Side-chain requirements of a minibinder against a bacterial small CPxCG-related zinc finger protein

A surface that mixes aliphatic, aromatic and charged side chains poses a problem of balance: a binder must cover apolar groups without stranding charges away from water or a partner. The helices and loop at this site on a bacterial small CPxCG-related zinc finger protein presented such a mixture to an 87-residue minibinder. All structures and binding effects described here were predicted by computation, and none was measured.

Target sequence: MKSQECPRCSNTTRLAKRTFSDQALAALVVWKDLSEKLIDEPICEDCYEELRDVLIERIEDVKAVEPRQFNRAS

Starting binder sequence: SLDELKAFFDELIAIVDKEGDFDKADKLHAEKIKEYPDEVRKMNLTNVERIKILTRGMSKDYKKRMWKVYFKKLYKKLKEWVKANGH

Co-folded model of the target and the binder:
């Protein structure tokens, strides 16, 4: 078990690769809640929950975001 | 009533959080909102489509977290609408 510095919030804690759908990533990037350079980086649970909460709070704005494909292998 | 509305959404949250049966929760929600005017019903159905888009292809745990937060938000919106129109 290894703690690392979260690239989004700088907390030293356990990180994990978090998977979001392509539309969720497109929205987060456009809204500047997640840097595009961090879309493949592991983040802490707190950042994951914050991003999830933003997506739900702004769910009415999701359709306005232009779809993008972020999947590298799928 | 507002009490019945809260109890209904608590049930939806339990279905998604404990059972993970998103199809059941979707159907029960869609049936319940038929009691409301077309504007409210359309807003609710549009938001369900958005949560489905946001969670497509994701793990069951991810879906449980997203749907639970979504239903809490929807309850708050409907409660405020009922207060404004139901007195």
């Amino acid at each position: 078990m290894k703690s690392q510095e979260c690239p989004r919030c700088s907390n030293t804690t356990r990180l994990a690769k978090r998977t979001f759908s392509d539309q969720a990533l497109a929205a987060l990037v456009v809204w500047k809640d997640l840097s595009e350079k961090l879309i493949d980086e592991p983040i802490c649970e707190d950042c994951y929950e914050e991003l999830r909460d933003v997506l739900i709070e702004r769910i009415e704005d999701v359709k306005a975001v232009e779809p993008r494909q972020f999947n590298r292998a799928s | 009533s507002l009490d019945e509305l809260k109890a209904f959404f608590d049930e939806l949250i339990a279905i998604v959080d404990k059972e993970g049966d998103f199809d059941k929760a979707d159907k029960l929600h869609a049936e319940k909102i038929k009691e409301y005017p077309d504007e409210v019903r359309k807003m609710n159905l549009t938001n369900v489509e958005r949560i489905k888009i946001l969670t497509r292809g994701m793990s069951k745990d991810y879906k449980k977290r997203m749907w639970k937060v979504y239903f809490k938000k929807l309850y708050k919106k409907l409660k405020e609408w009922v207060k404004a129109n139901g007195h």

Each mutant was made from, and compared with, the best design so far, termed the incumbent. Mutated positions always belong to the binder, and the residues they touch to the target. The starting design could not be placed reliably on the target, so its residues had no assignable contacts.

The first mutant changed T to E at position 46, in helix 3. It ranked lower than the starting design and also lacked a dependable pose, leaving no contacts to explain the result.

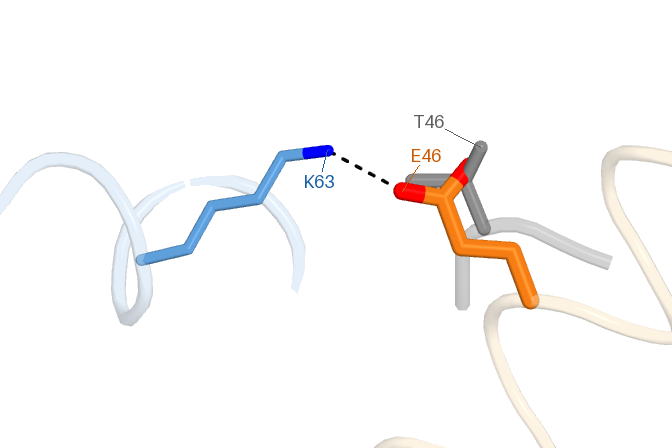
T to E at position 46 near target K63, with the old side chain gray, the new one orange and target residues blue. In every panel, a dashed line is a polar contact in that particular model; only those that persist from model to model count as bonds in the text.

Three helix 3 mutations came together: I to L at position 53, L to F at position 54 and T to R at position 55. The mutant underperformed in silico, and its placement remained uncertain.

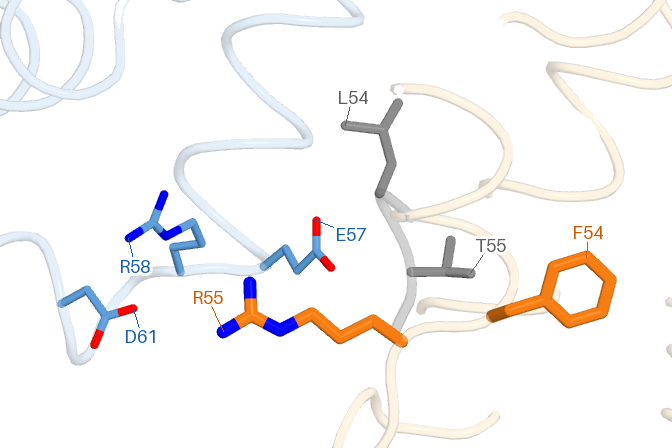
L to F at position 54 and T to R at position 55 with target E57, R58 and D61, the old binder overlaid on the new pose.

In helix 4, K to L at position 73 exchanged a charged side chain for an apolar one. The predicted effect was negative, again without an interpretable interface.

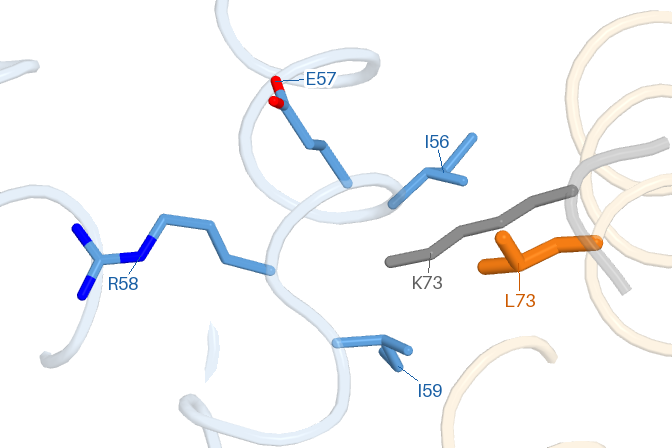
K to L at position 73, with target I56, E57, R58 and I59.

N to H at position 47 placed an imidazole on helix 3. This mutant ranked lower, and its binding mode was unresolved.

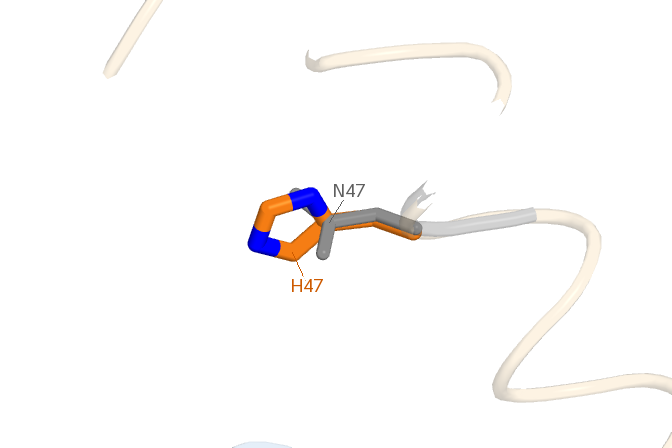
N to H at position 47, the old binder overlaid on the new pose, with no target residue close enough to draw.

L to Y at position 54 introduced an aromatic ring. The mutation was predicted to be harmful, and no trustworthy pose emerged. The starting design remained the incumbent.

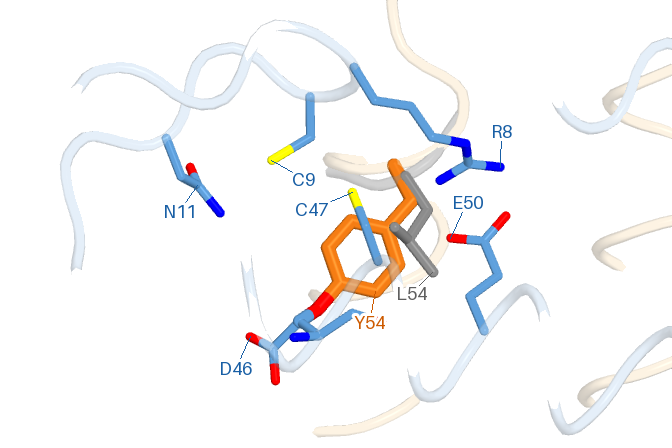
L to Y at position 54 with target residues including R8, C9, D46 and E50, the old binder overlaid on the new pose.

Another mutant combined R to T at position 50, Y to F at position 70 and K to R at position 76. It ranked far higher and became the incumbent. The complex was now well defined: T50 lay against target I59 and V62, F70 touched I59, and R76 formed a salt bridge with E57. Removing a long cation and a hydroxyl may have eased the approach to this apolar patch, although no mutation could be credited individually.

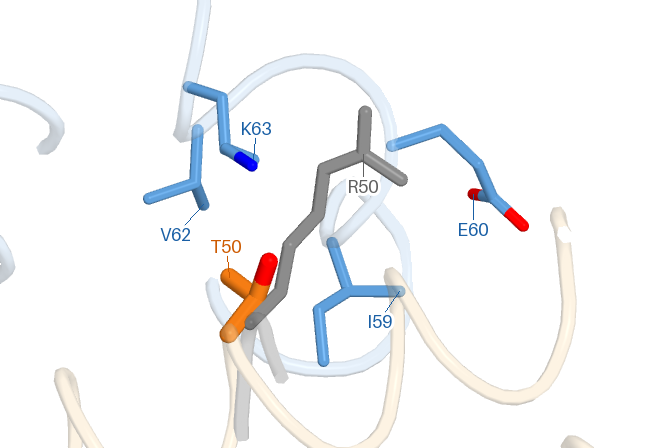
R to T at position 50, with target I59, E60, V62 and K63.

T to E at position 46 was then repeated in this background, where the threonine only grazed target K63. The predicted effect was positive, and the mutation was carried forward. E46 made equally marginal contact, so any attraction to the lysine was probably long-range. The contrast with the first mutant showed that a mutation's value could depend on its background.

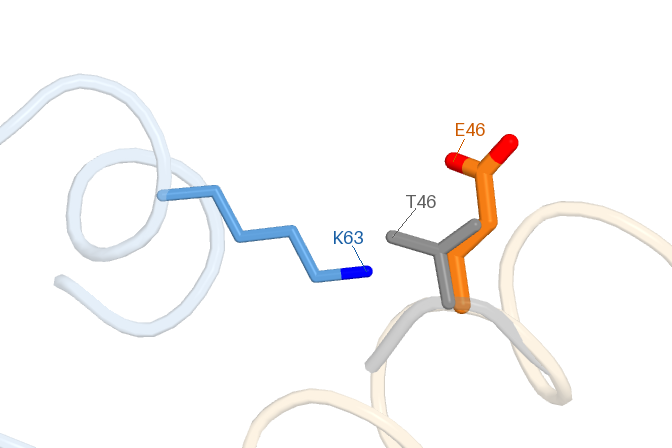
T to E at position 46, beside target K63.

Helix 4 next received F to L at position 70, K to M at position 73 and R to F at position 76. F70 had touched target I59, and R76 had paired with E57. K73 had rested on I56, hydrogen-bonded to the backbone of I56 and E57, and formed a salt bridge with E60. The mutant underperformed greatly in silico. L70 only skimmed I56 and I59, M73 kept just the packing on I56, and F76 had no stable partner. Hydrogen bonds elsewhere also disappeared, suggesting a broad loss of polar anchoring.

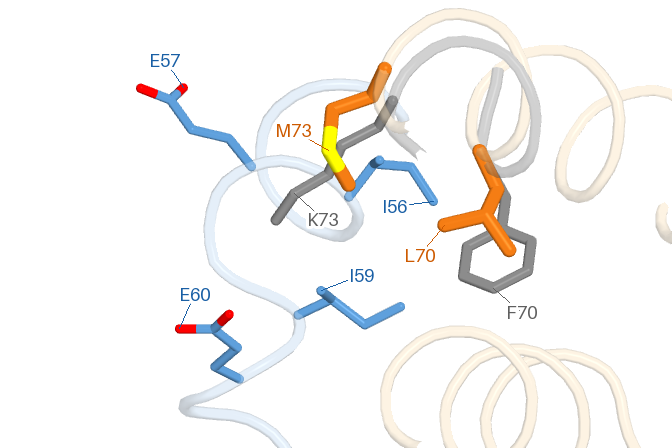
K to M at position 73 and F to L at position 70, with target I56, E57, I59 and E60.

M to T at position 58 altered a binder loop residue that lay against target T19 and F20. This was predicted to be very harmful. T58 touched S21 instead, and hydrogen bonds to target R18 and E60 were lost elsewhere. Threonine probably lacked the reach to cover the target loop as methionine had.

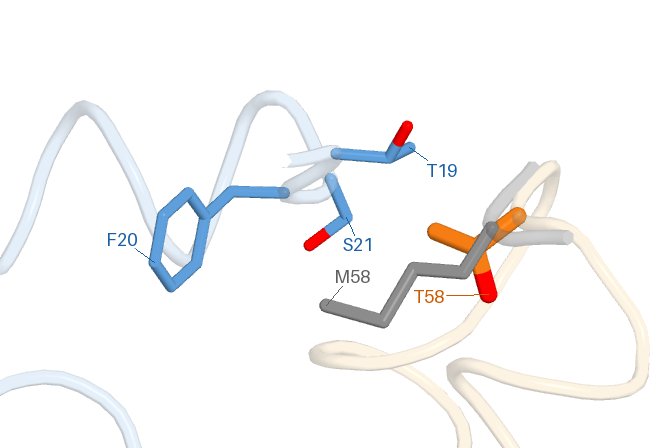
M to T at position 58, with target T19, F20 and S21.

V to D at position 69 replaced a side chain in contact with target R52 and I56. The mutant ranked lower. D69 gave up that packing and sat near target D53, so repulsion between carboxylates may have added to the cost of losing apolar contact.

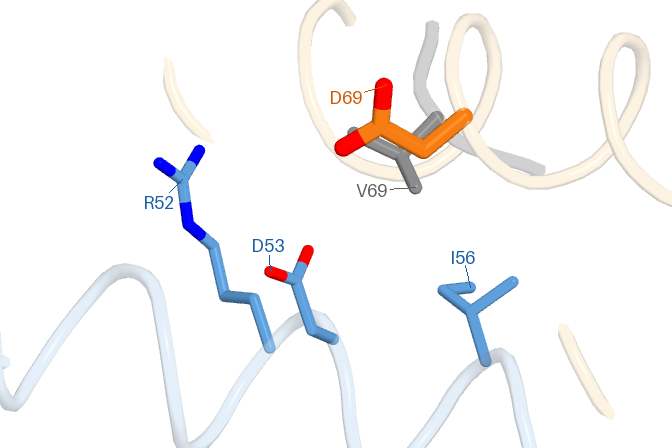
V to D at position 69, with target R52, D53 and I56.

R to Y at position 65 changed a residue that paired with target E45 and leaned on Y48, while lying near the like-charged R18. The predicted effect was strongly negative. Y65 touched R52 and hydrogen-bonded to D53, and binder K77 gained a salt bridge with target E60, but binder N47, M58 and V69 each lost an interaction. These mixed changes did not clearly explain so large a decline.

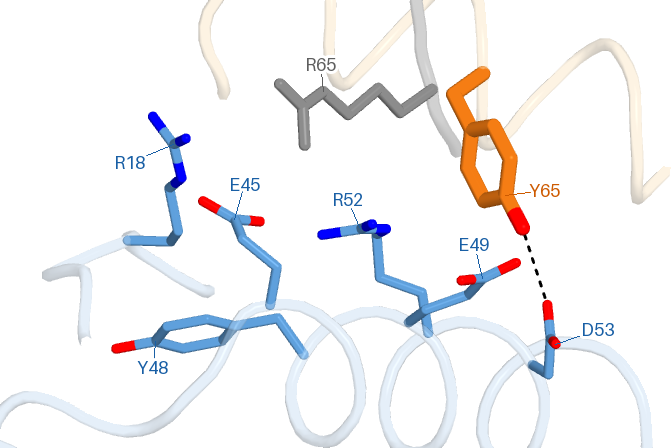
R to Y at position 65, with target residues including R18, E45, Y48, R52 and D53.

Y to V at position 62 removed a ring that hydrogen-bonded to target R18 and lay against R18 and Y48. The mutant outperformed the incumbent in silico and replaced it. The valine settled against Y48 and R52, while binder R65 exchanged its proximity to target R18 for R52. A compact apolar group seemingly fitted well enough to offset lost hydrogen bonds, including those to target E60 and S21 from binder N47 and L54.

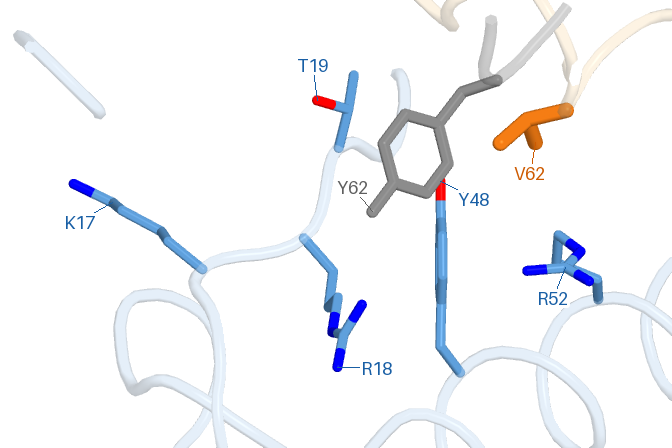
Y to V at position 62, with target K17, R18, T19, Y48 and R52.

E to Y at position 46, L to M at position 54 and K to R at position 73 were tested jointly. E46 had grazed target K63, L54 had nestled among A24, L55, I59 and V62, and K73 had engaged I56, E57, I59 and E60. The combination ranked far lower. Y46 reached E60 and K63, and M54 and R73 largely preserved the earlier contacts. Packing on target Q23, T19 and Y48 vanished elsewhere, perhaps because the new side chains shifted the binder.

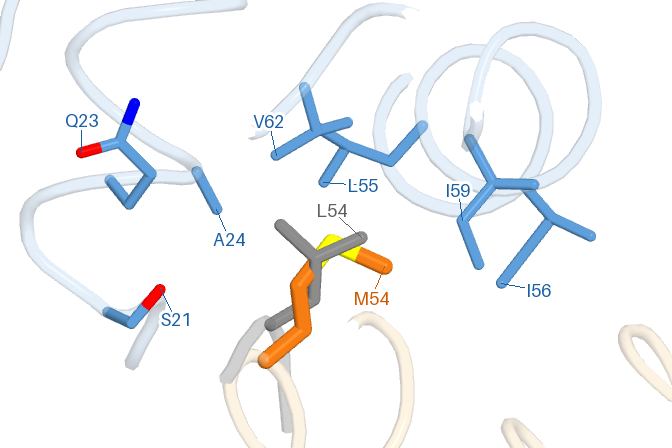
L to M at position 54, with target residues including A24, L55, I59 and V62.

The next mutant carried N to F at position 44, N to H at position 47 and V to D at position 62. N44 had no persistent partner, N47 had touched target I59, and the valine had met Y48 and R52. The set was predicted to be very harmful. F44 remained unengaged, H47 contacted I59 and E60, and D62 scarcely reached Y48. Lost packing at position 62 plausibly contributed, as did the broken salt bridge between binder K73 and target E60.

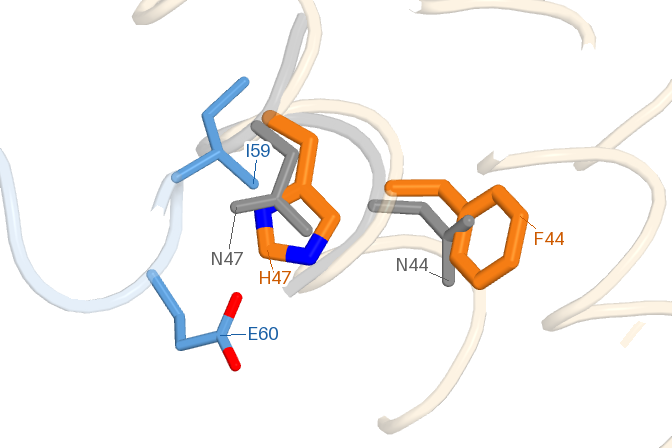
N to H at position 47 and N to F at position 44, with target I59 and E60.

I to M at position 51, R to P at position 56 and F to Y at position 70 followed. I51 and F70 had both contacted target I59, whereas R56 had only brushed S21. The predicted effect was strongly negative. M51 and P56 kept similar contacts, but Y70 moved to I56, binder L54 left target I59, and binder K73 lost its hydrogen bond to the E57 backbone. The added hydroxyl or a proline-constrained loop could have disturbed the fit.

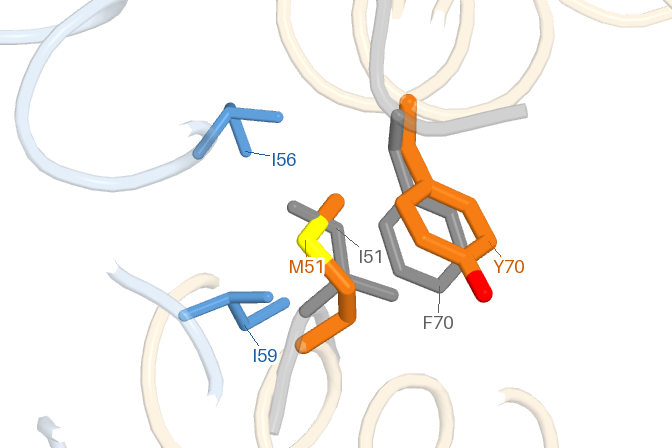
I to M at position 51 and F to Y at position 70, with target I56 and I59.

N to Y at position 47, T to V at position 50 and V to Y at position 62 were also combined. The first two residues had shared target I59, T50 had also met target V62, and the third had touched Y48 and R52. This mutant ranked far lower. Y47 added contact with E60 and V50 with K63, while Y62 shifted to T19. Binder I51 and L54 lost target I59 and binder K73 lost its salt bridge, suggesting that peripheral gains displaced central interactions.

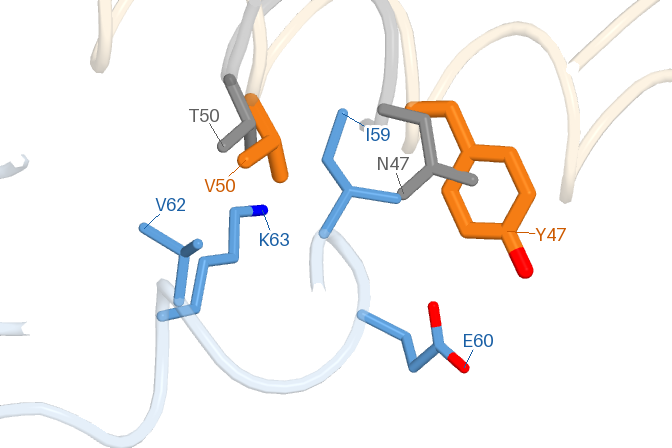
T to V at position 50 and N to Y at position 47, with target I59, E60, V62 and K63.

M to I at position 66 changed a residue lying against target R52 and I56. The mutant underperformed severely in silico and could no longer be placed reliably. Because both side chains are apolar and similar in size, shape was the likely cause: isoleucine branches near the backbone and lacks methionine's flexible reach.

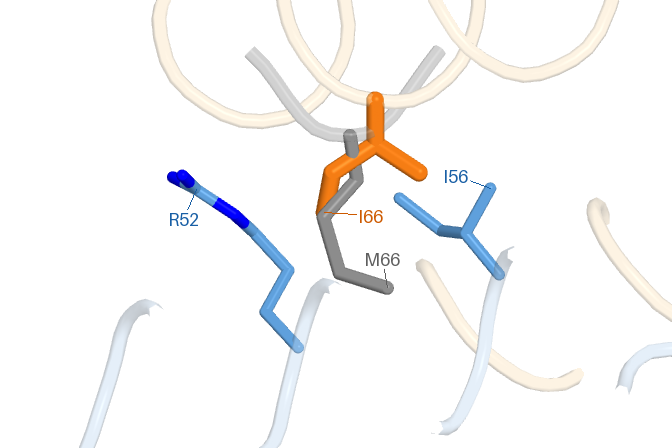
M to I at position 66, with target R52 and I56.

Another mutant joined V to I at position 62, V to I at position 69 and K to I at position 73. The valines had covered target Y48, R52 and I56, and the lysine had engaged I56, E57, I59 and E60. It ranked far lower, with no credible pose. Isoleucine could not have supplied the lysine's polar bonds, though crowding at the other positions may also have mattered.

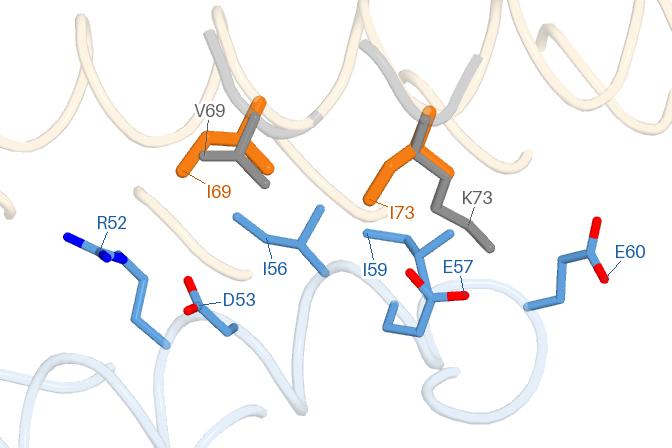
K to I at position 73 and V to I at position 69, with target residues including R52, I56, E57 and E60.

I to Q at position 53, R to A at position 56 and M to E at position 66 were made together. I53 had touched target Q23 and hydrogen-bonded through its backbone to S21, R56 had brushed S21, and M66 had covered R52 and I56. The predicted effect was strongly negative, and the binding mode became indeterminate. Replacing apolar packing residues with polar ones was a plausible cause, although their shares could not be separated.

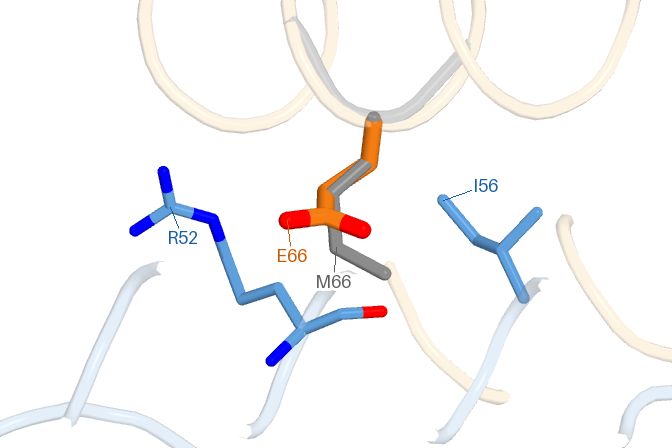
M to E at position 66 with target R52 and I56, the mutant overlaid on the earlier design's pose.

The best design overall ranked far higher than the start. It carried T to E at position 46, R to T at position 50, Y to V at position 62, Y to F at position 70 and K to R at position 76.

Final binder sequence: SLDELKAFFDELIAIVDKEGDFDKADKLHAEKIKEYPDEVRKMNLENVETIKILTRGMSKDVKKRMWKVFFKKLYRKLKEWVKANGH

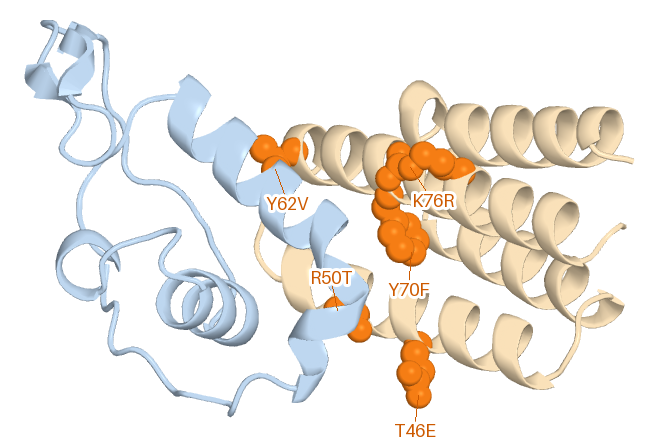
The whole final complex, with the target pale blue, the binder pale orange and side chains that differ from the start as orange spheres.

Taken together, the predictions favored a closely fitted, mostly apolar surface over target I56 and I59. Binder N47, T50, I51, L54 and F70 surrounded I59, while M66 and V69 covered I56. Single mutations supported flexible methionines at positions 58 and 66, the former reaching target T19 and F20, and compact valines at positions 62 and 69. They also supported glutamate at position 46 and arginine at position 65, for less evident reasons. Polar anchoring came from the binder I53 backbone at target S21, and from binder K73 and R76 at target E60 and E57, although these were varied only in combination once a pose was established.

The predictions disfavored short or branched replacements for the methionines, an acid facing target D53, and combinations that removed the cationic anchors. Added bulk that gained peripheral contacts while loosening existing packing was likewise disfavored.